Student: The target is a DUF2087 domain-containing protein from Betaproteobacteria, or possibly one domain of it.

Target sequence: MTTHNKKQQRDRLINAITLYLKAHPNAADSVEGIMQWWLPQQNPVDMDDLQQALDYLVERRAVSRTALLDGRMLYTSQARDAKQKAV

Starting minibinder, 90 residues: PPALPASGFTEEDIRWLLRRIERLERAEPGDYPPVALMQELADGRHVLFLAELDADGEVRYYFAESDRPDPDELVPVSRDEGIARLRALQ

In silico complex, binder last:
Amino acid sequence: MTTHNKKQQRDRLINAITLYLKAHPNAADSVEGIMQWWLPQQNPVDMDDLQQALDYLVERRAVSRTALLDGRMLYTSQARDAKQKAV
Amino acid sequence: PPALPASGFTEEDIRWLLRRIERLERAEPGDYPPVALMQELADGRHVLFLAELDADGEVRYYFAESDRPDPDELVPVSRDEGIARLRALQ
């Protein structure tokens, strides 16, 4: 597995997540839910690649991460302290 | 794309949620991840609806409202009550 293939896969995941959130701006899902529901159907996706794409998007504030009481993480399009815009 | 449409849950949001819940209700334990819908309300409260498949194969539903974006407590509800609460927020 080459570094070029990893970057290409990450970029594809970033694009897929971005497109999904444009269509579903109120989505909130765990990383497993994102694997199941946000990505193009039936494509095998490495969980580590997906996690890296999500980490990148959270770092850039394109995606927000919210912790549940039981320690599970949900990813949303809304920032934790989001400005009161059209949400 | 952080640009979001108008606030509030839409009927499309609820319809998509219900389709995912239907699959979750037919799944074997461990086959499907939790299904959720979350939004900040106009008054600053945050709401979360969550459905998950327990190890027993039973689907459980939860609703949370909080002044904070990270809800502290998930309140068990029936599916129908959870959906009714979401629809009341449209």
């Amino acid at each position: 597995m080459t570094t070029h293939n990893k970057k290409q896969q990450r970029d594809r995941l970033i694009n897929a997540i971005t497109l999904y959130l444009k269509a579903h701006p109120n989505a909130a899902d765990s990383v497993e839910g994102i694997m199941q529901w946000w990505l193009p159907q039936q494509n095998p996706v490495d969980m580590d690649d997906l996690q890296q794409a999500l980490d990148y998007l959270v770092e850039r504030r394109a995606v927000s991460r919210t912790a549940l009481l039981d320690g599970r993480m949900l990813y949303t399009s809304q920032a934790r302290d989001a400005k009161q815009k059209a949400v | 794309p952080p640009a979001l449409p108008a606030s509030g849950f839409t009927e499309e949001d609820i319809r998509w949620l219900l389709r995912r819940i239907e699959r979750l209700e037919r799944a074997e334990p461990g086959d499907y991840p939790p299904v959720a819908l979350m939004q900040e309300l106009a008054d600053g409260r945050h709401v979360l609806f969550l459905a998950e498949l327990d190890a027993d194969g039973e689907v459980r539903y939860y609703f949370a409202e909080s002044d904070r974006p990270d809800p502290d407590e998930l309140v068990p509800v029936s599916r129908d009550e959870g959906i009714a609460r979401l629809r009341a927020l449209q």

What is the site like?

Tutor: It spans helices bearing Tyr20 and Trp37, the loop and strand between them, and a region from Arg65 to Gln84. The structures and the effects on binding are all computed rather than measured, so they may be mistaken.

Student: The first round changes the binder's Glu40 to Gln, in its first strand. What happens?

Tutor: The modelled interface improves, making this the baseline, the best design so far. Glu40 has a backbone hydrogen bond to target Gln78, whereas the neutral Gln40 rests against target Arg80. Binder Asp70 also gains contact with target Ala67, suggesting that this edge settles differently.

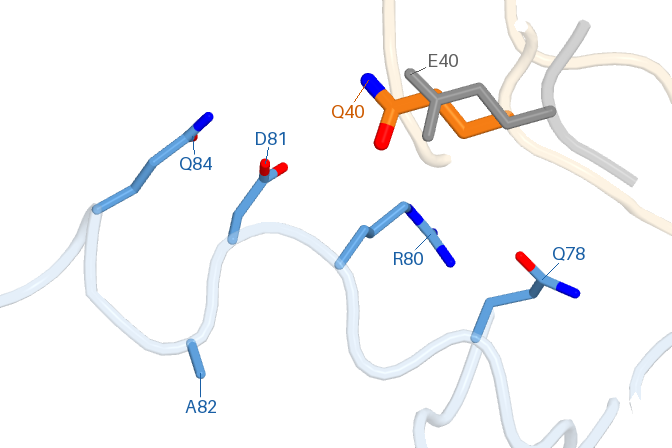
Glu40 to Gln, with the old side chain gray, the new one orange, and target residues including Gln78 and Arg80 blue. Each close-up shows one of several predicted models, with close polar atoms joined by dashes; the discussion ignores those that don't recur across predictions.

Student: And Pro34 to Phe, in the same strand?

Tutor: It ranks lower, so Pro34 stays. Proline only grazes target Asp29, Ser30 and Arg72, while phenylalanine presses against these and Leu74. However, binder Asp70 loses its hydrogen bond and packing with target Ala67. The ring may gain local contact by displacing the binder elsewhere.

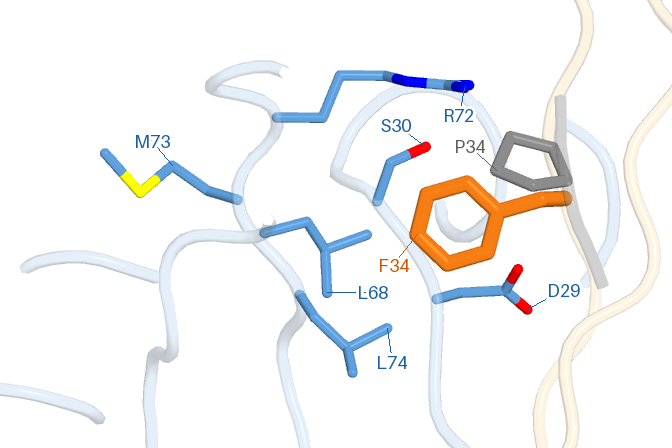
Pro34 to Phe, beside target Asp29, Ser30, Arg72 and Leu74.

Student: What about Leu48 to Met, in the binder's second strand?

Tutor: That is predicted to be beneficial and joins the baseline. Leucine touches target Leu74, and methionine reaches Leu68 as well. Its longer, flexible side chain probably fits this hydrophobic patch better.

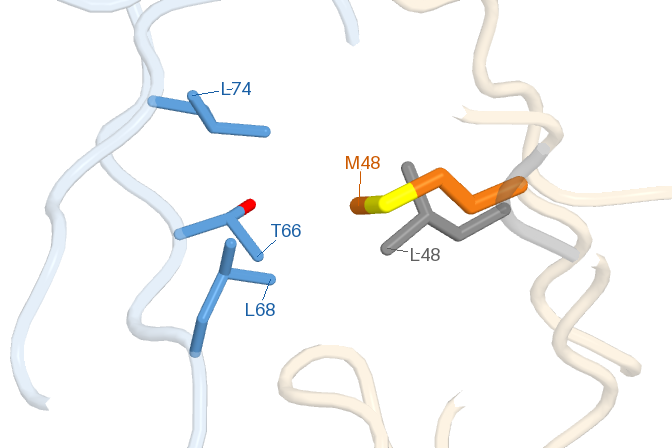
Leu48 to Met, with target Thr66, Leu68 and Leu74.

Student: How does Phe9 to His fare, in the binder's opening loop?

Tutor: The modelled interface deteriorates sharply. Phe9 lies against target Asn26, but with histidine the binder cannot be placed reliably, so the new contacts are unknown. A smaller, more polar ring may cover Asn26 less well.

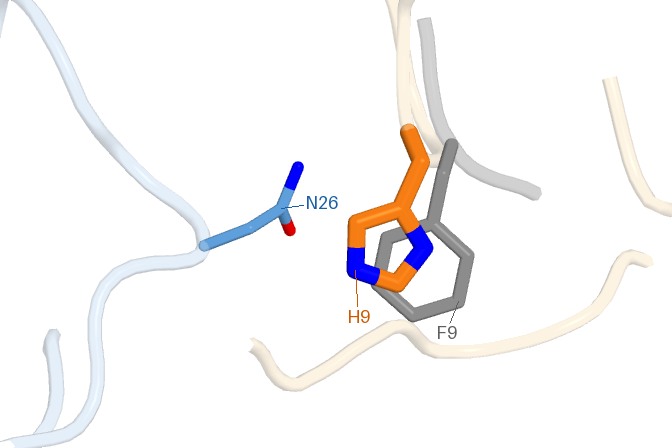
Phe9 to His, next to target Asn26.

Student: What comes of Leu50 to Gln, in the second strand?

Tutor: It ranks far lower, with no dependable binding arrangement. Leu50 only brushes target Leu68 and Leu74, so its contacts hardly explain the size of the loss. A polar amide may suit those hydrophobic surroundings poorly, or disturb the binder's own fold.

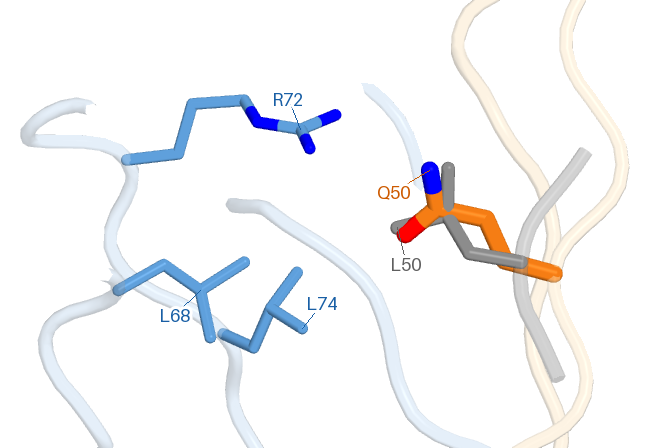
Leu50 to Gln, near target Leu68, Arg72 and Leu74.

Student: And Pro33 to Ile, in the loop before the first strand?

Tutor: The modelled interface improves greatly, and Ile33 enters the baseline. Proline contacts target Glu32, Gly33, Gln36 and Trp37, whereas isoleucine merely skims Gly33. Binder Arg20 also loses a hydrogen bond to target Tyr20, and binder Ala36 its packing against target Ala28. In exchange, binder Gln40 gains hydrogen bonds with target Arg80 and Asp81. Removing the rigid proline may let the binder reseat, with the benefit arising far from the substitution.

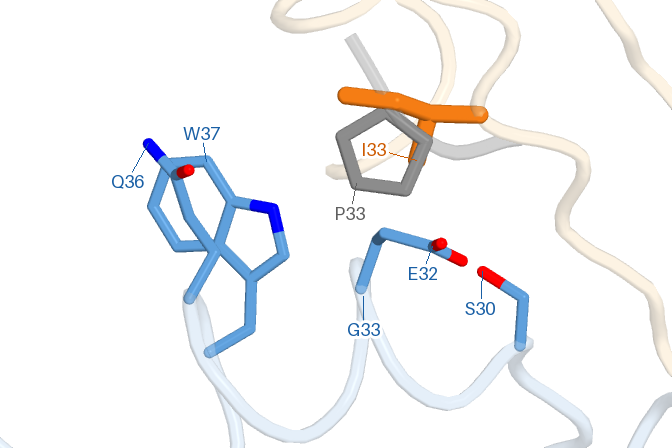
Pro33 to Ile, with target Glu32, Gly33, Gln36 and Trp37.

Student: Back at binder position 9, what does Phe9 to Leu do?

Tutor: It is predicted to be severely damaging. Where phenylalanine covers target Asn26, leucine leaves the whole docking uncertain. Taken with histidine, this suggests that neither a ring nor hydrophobicity alone is enough, and that phenylalanine works by offering both.

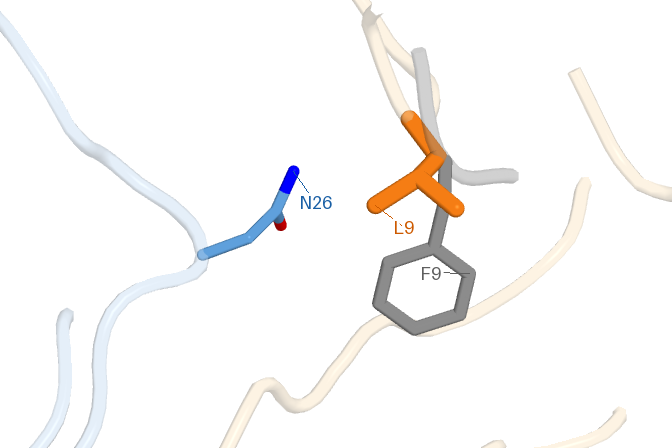
Phe9 to Leu, beside target Asn26.

Student: What about Ala42 to Pro, in the loop after the first strand?

Tutor: This ranks lower than the baseline. Alanine lightly touches target Arg80, while proline makes no lasting contact, and binder Gln40 loses its hydrogen bonds to target Arg80 and Asp81. Proline's restricted backbone may pull that nearby residue out of line.

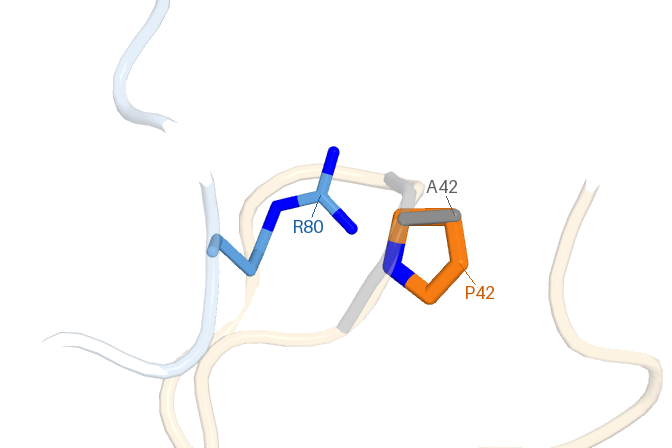
Ala42 to Pro, near target Arg80.

Student: How does the round with Ala36 to Leu go, in the first strand?

Tutor: The modelled interface deteriorates greatly. Ala36 shares a backbone-to-backbone hydrogen bond with target Ala28, and the leucine variant has no trustworthy placement. Backbones this close probably leave little room for a bulky side chain.

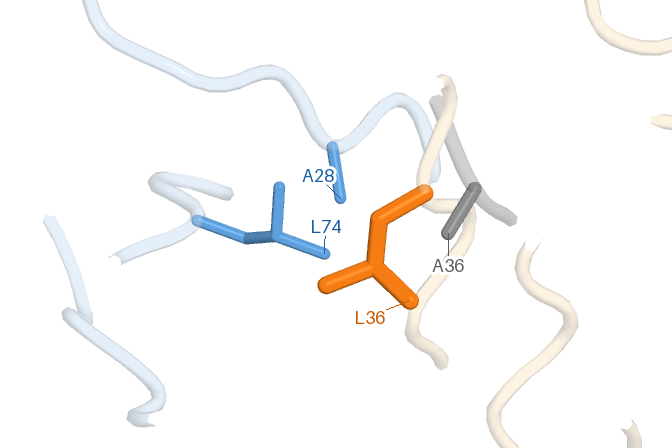
Ala36 to Leu, laid onto the earlier design's pose, with target Ala28 and Leu74.

Student: And Trp16 to Arg, in the binder's first helix?

Tutor: That is predicted to be strongly deleterious. Tryptophan hydrogen-bonds to target Tyr20 and nestles against His24 and Ala27, while with arginine the complex is uncertain. Arginine can also donate hydrogen bonds, but presumably cannot replace the broad, rigid indole surface.

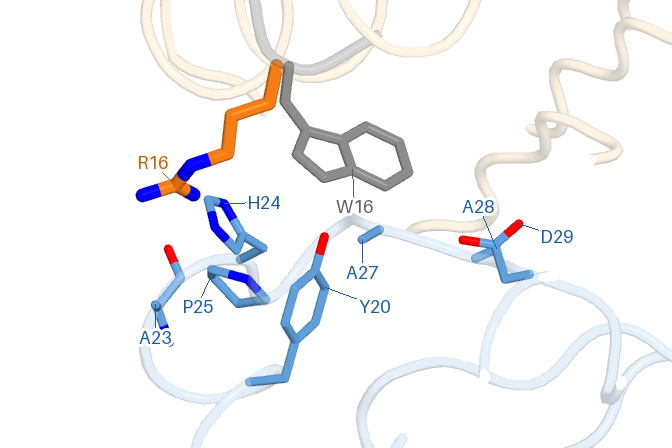
Trp16 to Arg, overlaid on the earlier design's pose, with target Tyr20, His24 and Ala27.

Student: What happens with Ala36 to Ser?

Tutor: It ranks far lower, and no reliable model shows whether the backbone bond to target Ala28 survives. Serine is small, so bulk alone cannot explain both substitutions here. The position seems to need a side chain that is both small and nonpolar, perhaps because a hydroxyl would be buried without a partner.

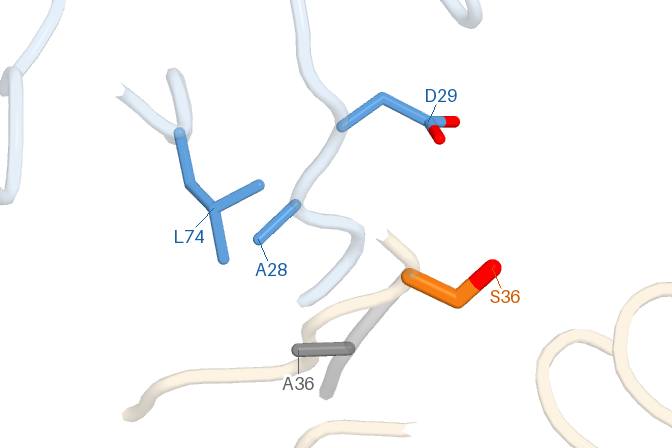
Ala36 to Ser, placed on the earlier design's pose, with target Ala28, Asp29 and Leu74.

Student: What does Arg20 to Leu do, in the first helix?

Tutor: It is predicted to be deleterious, so Arg20 stays. Both side chains touch target Trp37, but leucine cannot form the salt bridge with target Asp29. Binder Gln40 also loses its hydrogen bonds to target Arg80 and Asp81. New packing, of binder Trp16 against target Tyr20 and binder Leu24 and Ile33 against target Trp37, apparently does not compensate.

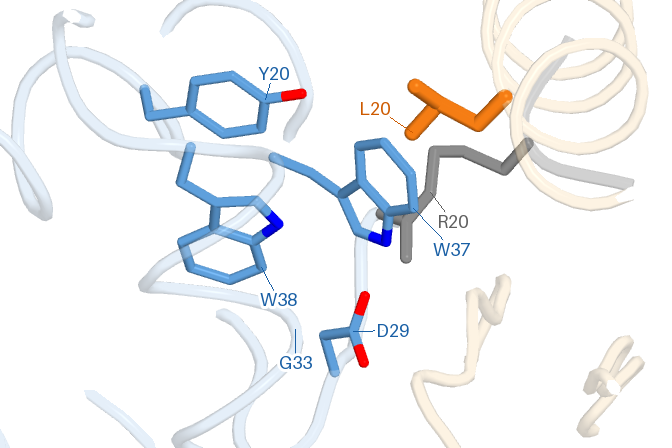
Arg20 to Leu, with target Tyr20, Asp29 and Trp37.

Student: And Gln39 to Phe, in the first strand?

Tutor: The design ranks much lower. Glutamine both touches and hydrogen-bonds to target Asn26, and the variant finds no convincing position on the target. Phenylalanine's side chain cannot replace an amide's hydrogen bonding, which probably matters here.

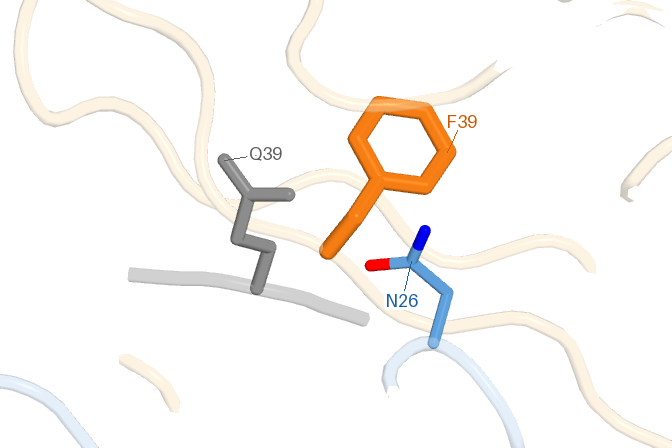
Gln39 to Phe, next to target Asn26.

Student: How about Arg23 to Ala, in the first helix?

Tutor: This substitution is predicted to be advantageous and is carried into the baseline. Alanine still contacts target Trp37, as arginine does, and binder Pro34 gains packing against target Arg72. The long, charged side chain seems unnecessary, and trimming it may allow a closer fit.

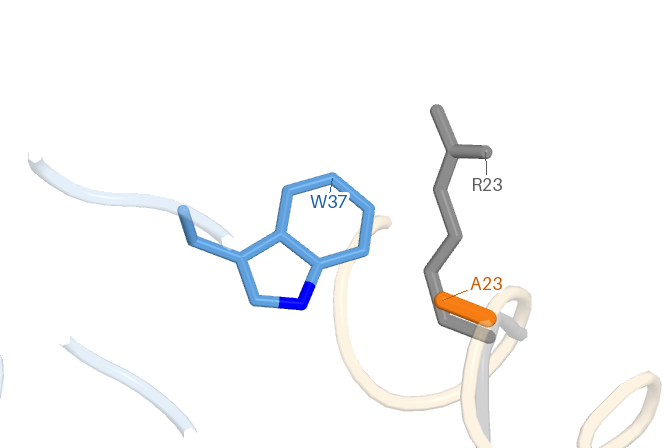
Arg23 to Ala, beside target Trp37.

Student: What follows from Asp13 to Tyr, in the same helix?

Tutor: The modelled interface deteriorates severely. Asp13 sits against target Asn26 and hydrogen-bonds to it, whereas the tyrosine variant cannot be positioned with confidence. A large aromatic group probably cannot reproduce that short polar contact.

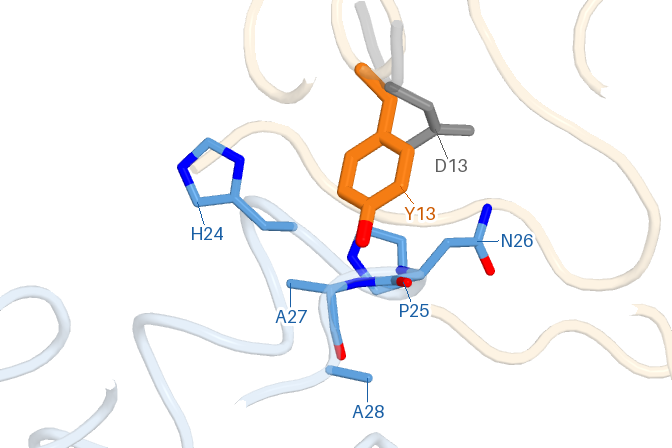
Asp13 to Tyr, laid onto the earlier design's pose, with target His24, Asn26 and Ala27.

Student: With Ala23 now in the binder, how does Arg20 to Leu fare?

Tutor: It ranks far lower than this baseline. Leucine again keeps contact with target Trp37 and gives up the salt bridge to Asp29. Binder Trp16, Leu24 and Tyr32 gain contacts with target Tyr20, Trp37 and Arg72, respectively. But binder Pro5 loses its backbone hydrogen bond to target Arg80, and binder Pro34 its packing against target Arg72 and Leu74. Both rounds suggest that the salt bridge helps hold the wider interface in place.

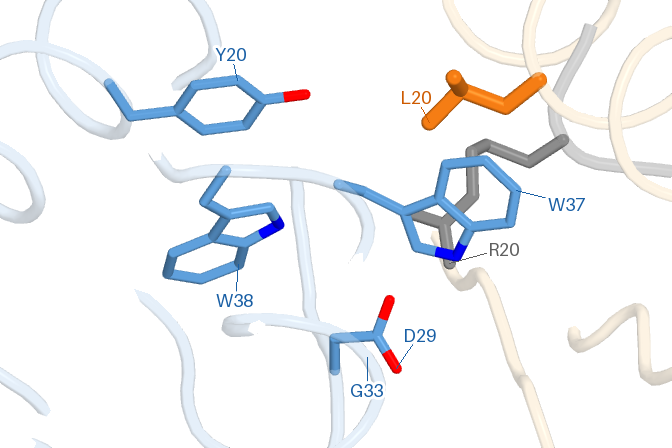
Arg20 to Leu in the Ala23 design, with target Tyr20, Asp29 and Trp37.

Student: Which design is best overall?

Tutor: The one combining Glu40 to Gln, Leu48 to Met, Pro33 to Ile and Arg23 to Ala. It ranks far higher than the start, and its interface is predicted with confidence.

Final sequence: PPALPASGFTEEDIRWLLRRIEALERAEPGDYIPVALMQQLADGRHVMFLAELDADGEVRYYFAESDRPDPDELVPVSRDEGIARLRALQ

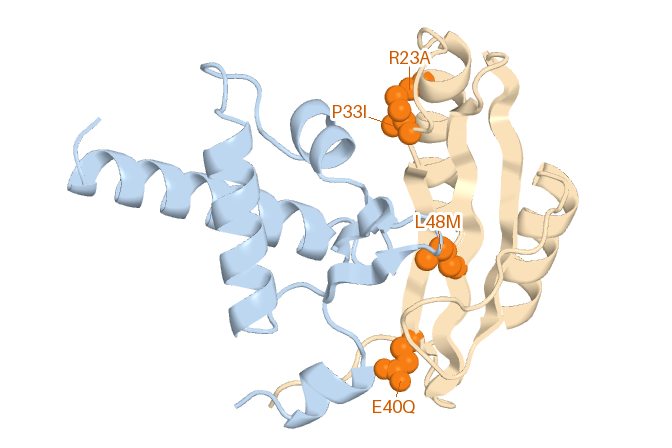
The whole final complex, with the target pale blue, the binder pale orange, and side chains that differ from the start as orange spheres.

Student: So what does this target want from a binder?

Tutor: The predictions favor surrounding target Asn26 with a hydrophobic aromatic ring at binder position 9 and hydrogen-bonding partners at Asp13 and Gln39. Nearby, they favor binder Trp16 against target Tyr20 and His24, a positive Arg20 opposite target Asp29, and a small, nonpolar Ala36 where the backbones pair.

Around that core, they prefer hydrophobic Met48 and Leu50 at the target's Leu68 and Leu74 patch, and a neutral Gln40 reaching target Arg80 and Asp81. On the binder's side near target Trp37, alanine suffices at 23, and isoleucine is preferred to proline at 33.

They disfavor bulky aromatics at binder positions 13, 34 and 39, added polarity at 9, 36 and 50, proline at 42, and trading the salt bridge for hydrophobic packing. Extra local contact can cost contacts elsewhere, so each substitution is best judged across the whole modelled interface.